User: The target is immunity protein 50 of a polymorphic toxin system from Gammaproteobacteria: MKFDNRYIIEIGSLIIQSDDLTTEDWDSVSIIFDVGEGHVANSGFIYLGNDVEPCIAEIDDEPVAIDNKVIEFREHIESVSGHKFKQLLVQIERGSGKIKIDFEFDNHERWKITPSNINEIKGYLKPNFD

The starting design is a 78-residue minibinder: MSIEEFIDFNEPVIFLFYFKDENGEWVLAKYIYIPFKSNNEEEKEELLKIVKYFYDKYLKEFGKVIIKGGDKELVVEI

How does it sit on the target?

Reply: All structures and outcomes here are computed, not measured. The binder's second strand pairs with a target strand, Tyr31 and Tyr33 forming backbone hydrogen bonds to the target's Asn42 and Val40. On the binder's first strand, Ile14 meets target Val64, and Phe19 lies against target Pro54, Pro115 and Ile118. The binder's helix reaches target His39 and Pro115. Each mutation is made in the best design so far, the template, and compared with it.

User: Binder Phe62, in the helix, rests on target Pro115. True or false: tryptophan in place of Phe62 is predicted to favor binding.

Reply: False; predicted binding is about the same, and the template stays. The larger ring keeps target Pro115 and adds Thr114, while binder Lys30 trades its hydrogen bond to target Ile113 for a salt bridge with Asp34.

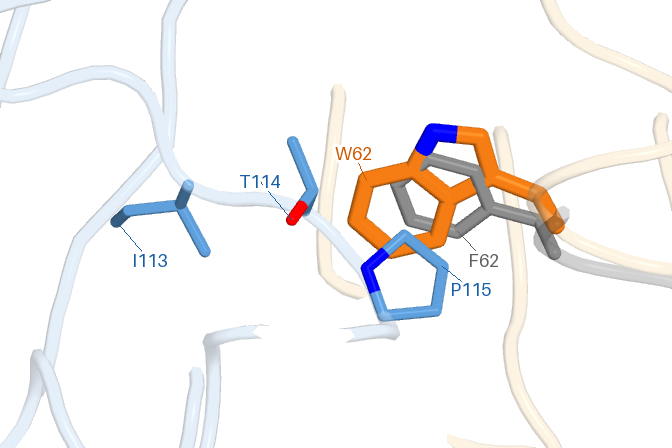
Tryptophan (orange) in place of binder Phe62 (gray), with target Ile113, Thr114 and Pro115 in blue. These views use one predicted model apiece and draw its polar contacts as dashes; some don't hold up in repeat predictions, and the text doesn't count them.

User: Binder Ile32, on the second strand, touches target Ala41. Assume aspartate in place of Ile32. Is binding predicted to drop?

Reply: Yes, sharply. No reliable bound arrangement emerges. Aspartate probably puts a charge on a nonpolar spot, and it is also a poor strand former.

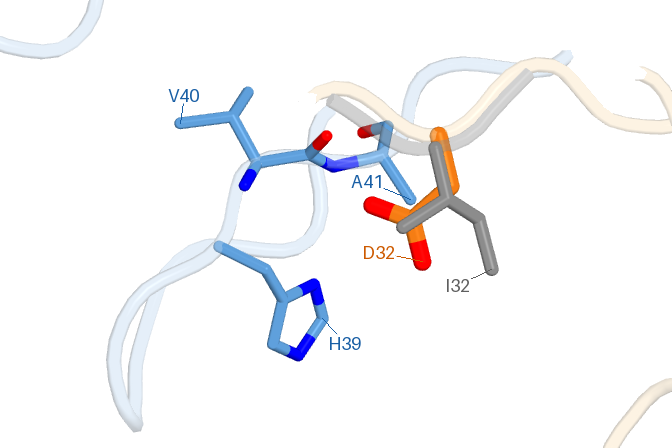
Aspartate in place of binder Ile32, with target His39, Val40 and Ala41.

User: Does glutamate in place of Ile32, facing that same alanine, strengthen binding?

Reply: No, predicted binding gets much weaker, again without a dependable placement. The longer acid does no better, suggesting that this site needs a hydrophobic side chain.

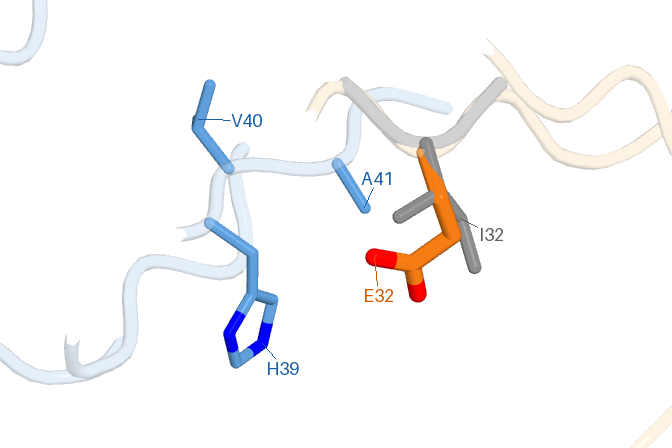
Glutamate in place of binder Ile32, with target His39, Val40 and Ala41.

User: True or false: leucine in place of binder Phe62, the ring on target Pro115, would favor binding.

Reply: False; it is predicted to disfavor binding strongly, leaving the binder's position uncertain. Since tryptophan is tolerated, the proline may prefer a flat aromatic face to a branched side chain.

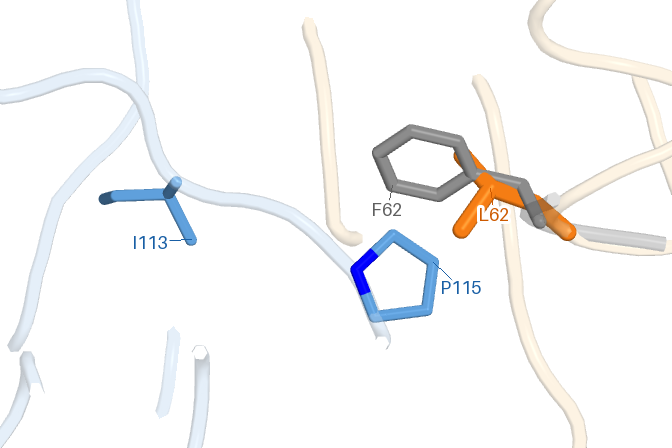
Leucine in place of binder Phe62, with target Ile113 and Pro115.

User: Binder Lys30, on the second strand, hydrogen-bonds to the backbone of target Ile113. With alanine in place of Lys30, is binding predicted to drop?

Reply: Yes, steeply, and no trustworthy complex is modelled. Alanine has neither the reach nor the amino group for that bond, which may help anchor the strand.

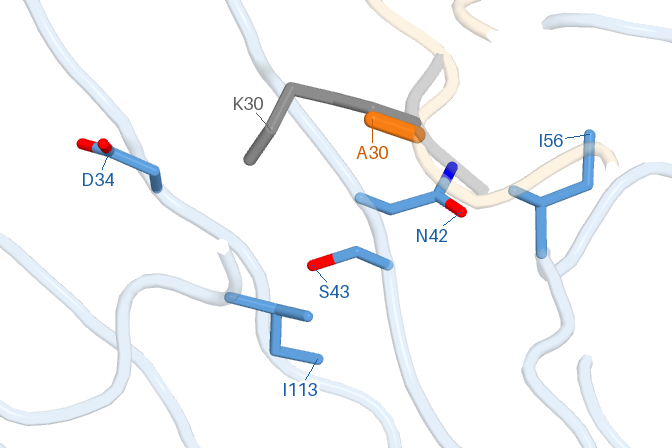
Alanine in place of binder Lys30, with target Asp34, Asn42 and Ile113.

User: Binder Leu16, on the first strand, makes no consistent target contact. Does tyrosine in place of Leu16 strengthen binding?

Reply: Yes, it strengthens predicted binding, and this design becomes the template. The tyrosine lies against target Ile56 and Glu58 and hydrogen-bonds to the glutamate, likely putting an idle position to use. Binder Lys30 also gains a salt bridge to target Asp34, and binder Tyr31 a hydrogen bond to target Asp67.

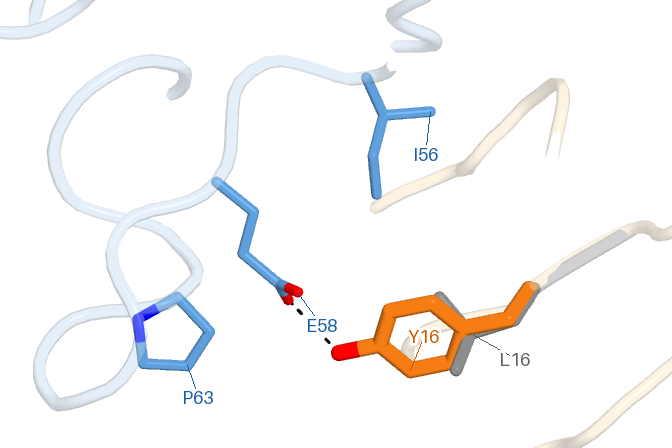
Tyrosine in place of binder Leu16, with target Ile56, Glu58 and Pro63.

User: Binder Leu28, on the second strand, leans on target Ile56. True or false: proline in place of Leu28 would favor binding.

Reply: False; predicted binding is far weaker. Proline still touches that isoleucine, so the contacts don't explain it. Its constrained backbone and missing amide hydrogen may distort the strand.

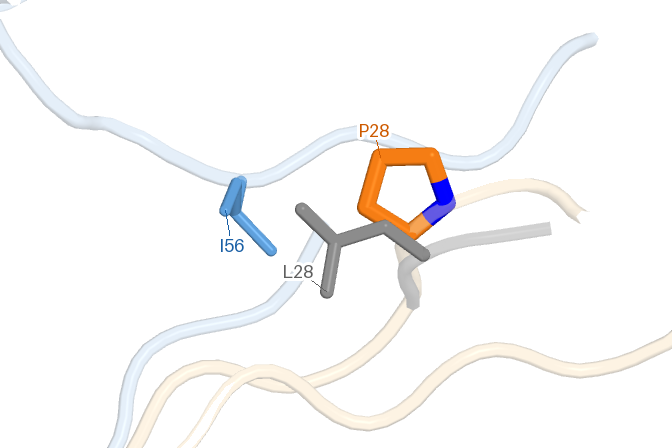
Proline in place of binder Leu28, with target Ile56.

User: Binder Tyr16 now touches target Ile56 and bonds to Glu58. Assume arginine in place of Tyr16. Is binding predicted to drop?

Reply: No, it's predicted to stay level, and the template keeps tyrosine. Arginine forms a salt bridge with target Glu58, perhaps offsetting the lost Ile56 contact and binder Tyr31's separation from target Asp67.

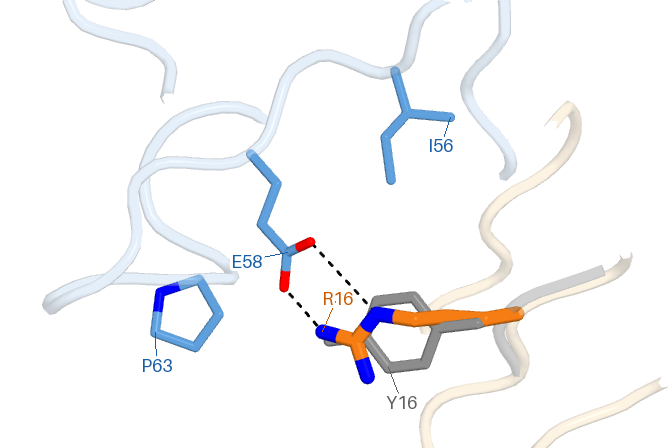
Arginine in place of binder Tyr16, with target Ile56, Glu58 and Pro63.

User: Binder Phe54, in the helix, sits against target His39. Does methionine in place of Phe54 strengthen binding?

Reply: No, predicted binding stays about the same, so phenylalanine remains. Methionine keeps the histidine contact, and binder Ile32 joins in. A flexible nonpolar chain apparently serves as well as the ring.

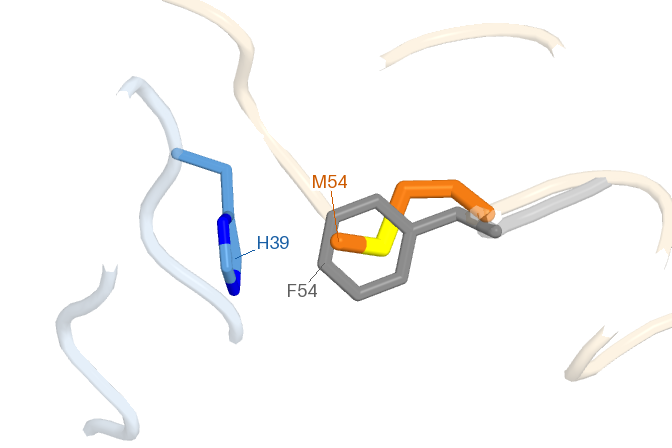
Methionine in place of binder Phe54, with target His39.

User: True or false: phenylalanine in place of binder Tyr16, the hydrogen-bond partner of target Glu58, would favor binding.

Reply: False; it is expected to disfavor binding heavily. The ring still touches target Glu58 but loses the hydrogen bond and the Ile56 contact. With arginine tolerated, a polar partner for the glutamate seems to matter.

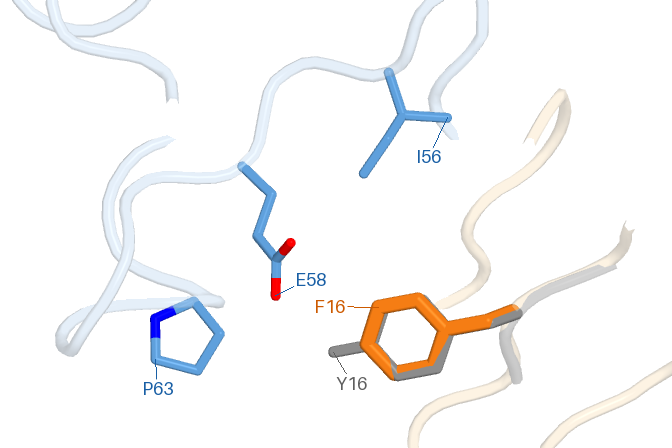
Phenylalanine in place of binder Tyr16, with target Ile56, Glu58 and Pro63.

User: Binder Tyr33 lies against target Val64, Asp67 and Asn68, hydrogen-bonding to the asparagine. Given tryptophan in place of Tyr33, is binding predicted to drop?

Reply: Yes, it's predicted to drop. Strand pairing holds and the ring also reaches target Val40 and Ile71, but the Asn68 bond disappears, as does binder Lys30's salt bridge. Extra surface apparently cannot replace those polar links.

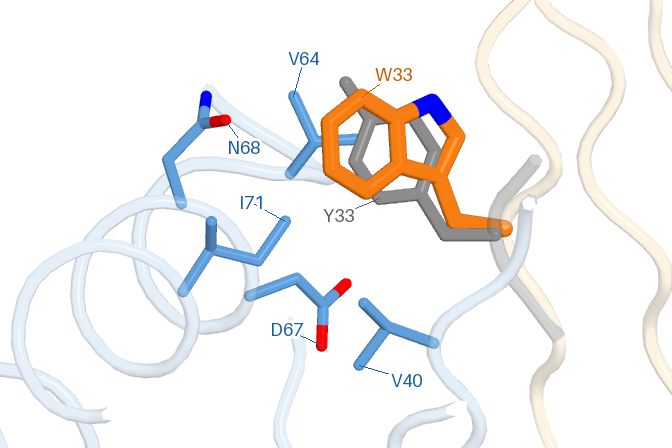
Tryptophan in place of binder Tyr33, with target Val40, Val64, Asp67, Asn68 and Ile71.

User: Does arginine in place of Tyr33, among those same neighbors, strengthen binding?

Reply: No, computed binding gets much weaker, despite a salt bridge to target Asp67 and a hydrogen bond to Asn68. Binder Ile14 leaves target Val64, and binder Lys30 loses its salt bridge. Tyrosine's shape probably matters along with its hydrogen bond.

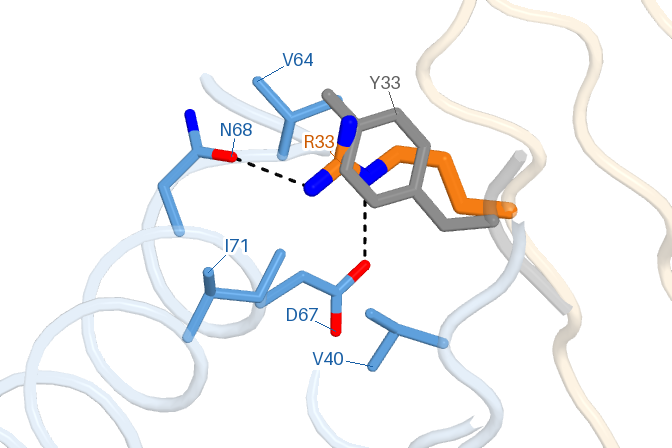
Arginine in place of binder Tyr33, with target Val64, Asp67 and Asn68.

User: In the template, binder Ile14 touches target Pro63 and Val64. True or false: alanine in place of Ile14 would favor binding.

Reply: False; it is predicted to disfavor binding. Alanine makes no lasting contact, and binder Tyr31 and Tyr33 lose their hydrogen bonds to target Asp67 and Asn68. Isoleucine's bulk may steady this whole patch.

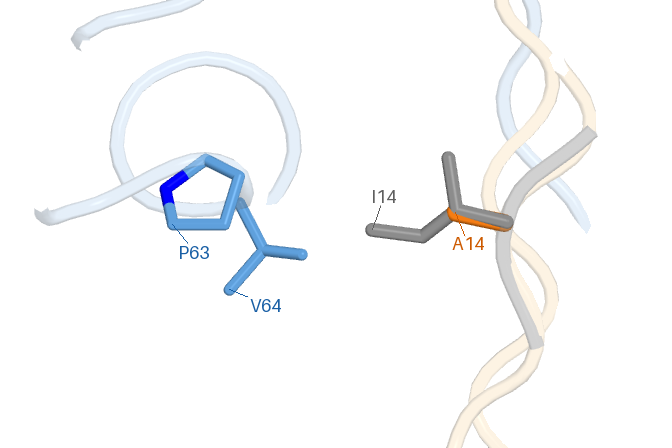
Alanine in place of binder Ile14, with target Pro63 and Val64.

User: Binder Val27, on the second strand, meets target Pro54. Assume alanine in place of Val27. Is binding predicted to drop?

Reply: Yes, it's predicted to fall. Alanine only grazes the proline, so it likely buries less nonpolar surface.

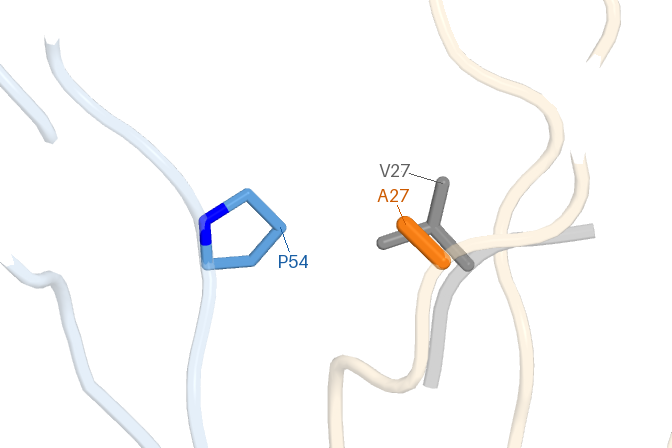
Alanine in place of binder Val27, with target Pro54.

User: Does tyrosine in place of binder Phe54, which contacts target His39, strengthen binding?

Reply: No, modelled binding gets weaker. The histidine contact persists, leaving the cause unclear. Since methionine is tolerated, the hydroxyl may be unwelcome in a nonpolar setting.

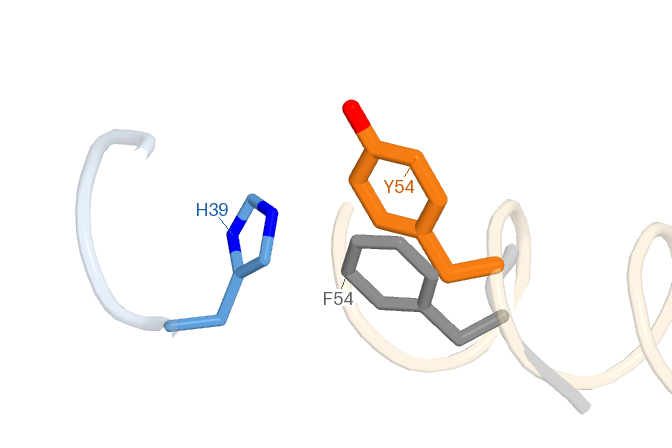
Tyrosine in place of binder Phe54, with target His39.

User: Binder Glu61, in the helix, rests against target Pro115. True or false: aspartate in place of Glu61 would favor binding.

Reply: False; predicted binding weakens. Aspartate keeps the charge and the proline contact, so there is no clear explanation, though the shorter chain may fit less well or destabilize the helix.

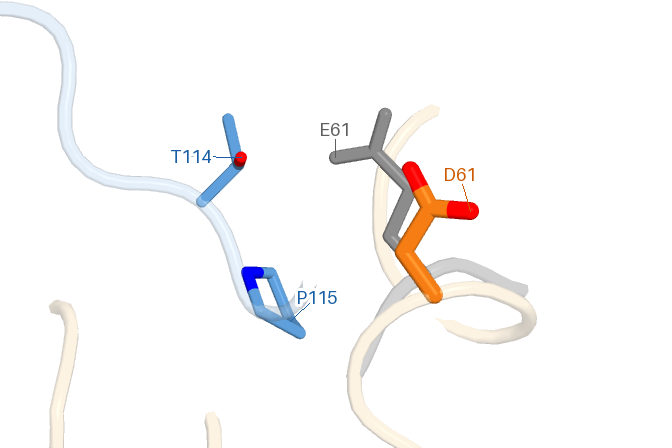
Aspartate in place of binder Glu61, with target Thr114 and Pro115.

User: Assume glycine in place of binder Phe62, which covers target Pro115. Is binding predicted to drop?

Reply: Yes, a drop is predicted. Glycine has no stable target contact, and binder Phe19 shifts from target Pro54 toward Ile113 and Thr114. Binder Glu22 gains a salt bridge to target Lys122, apparently too little to make up for the ring.

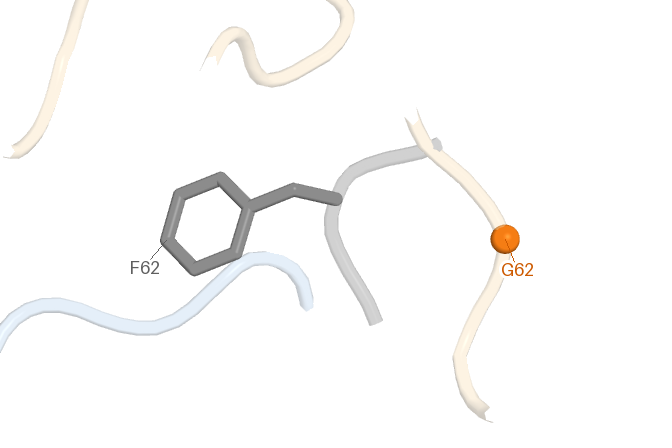
Glycine in place of binder Phe62, with the old binder laid onto the new pose.

User: Besides pairing with target Asn42, binder Tyr31 touches target Ile56 and Glu58 and hydrogen-bonds to Asp67 and the Pro63 backbone. Does leucine in place of Tyr31 strengthen binding?

Reply: Yes, it greatly strengthens predicted binding, and this design becomes the template. Leucine keeps the strand pairing and the contacts with target Ile56 and Glu58, while both side-chain hydrogen bonds go, along with binder Lys30's salt bridge. Those losses don't explain a gain. Perhaps leucine fits with less strain, or avoids the cost of stripping water from a hydroxyl.

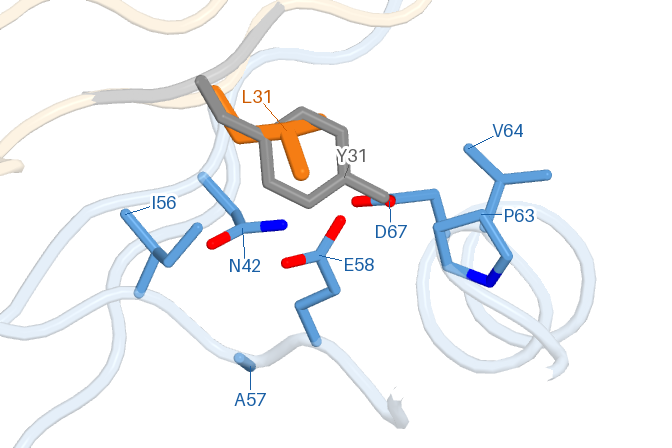
Leucine in place of binder Tyr31, with target Asn42, Ile56, Glu58, Pro63 and Asp67.

User: Binder Ile34, on the second strand, only brushes target Gly38 and His39. True or false: phenylalanine in place of Ile34 would favor binding.

Reply: True, predicted binding improves, and the mutation is kept. The ring settles against target His39, which binder Ile32 now also touches, though binder Glu61 loses target Thr114. Fuller coverage of the histidine is the likely benefit.

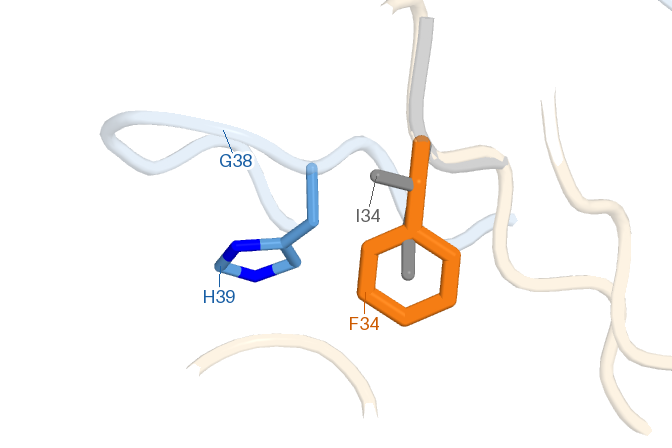
Phenylalanine in place of binder Ile34, with target Gly38 and His39.

User: Which design is best overall?

Reply: The one carrying Tyr16, Leu31 and Phe34, predicted to bind far better than the start. Its interface is modelled with confidence and includes binder Lys30's salt bridge to target Asp34.

Its sequence is: MSIEEFIDFNEPVIFYFYFKDENGEWVLAKLIYFPFKSNNEEEKEELLKIVKYFYDKYLKEFGKVIIKGGDKELVVEI

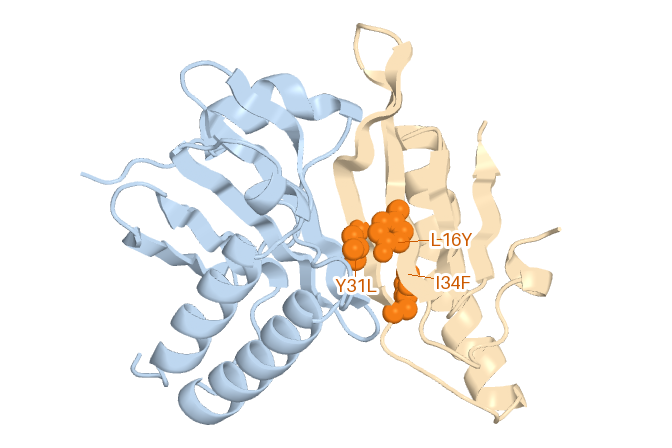
The final complex, with the target pale blue, the binder pale orange and side chains that differ from the start as orange spheres.

User: What does this target want from a binder?

Reply: The predictions favor a strand paired with target Val40 and Asn42. Along that binder strand, they favor leucine at 31, a hydrophobic residue at 32, tyrosine at 33 and phenylalanine at 34, with Lys30 reaching target Asp34 and Ile113. Binder position 16 does best with a partner for target Glu58, either tyrosine or arginine. Target Pro115 suits an aromatic ring at binder 62, and target His39 suits phenylalanine or methionine at binder 54.

In the binder, the predictions disfavor acids at 32, proline at 28, phenylalanine at 16, tryptophan or arginine at 33, tyrosine at 54, and smaller replacements for Ile14, Val27, Lys30, Glu61 or Phe62.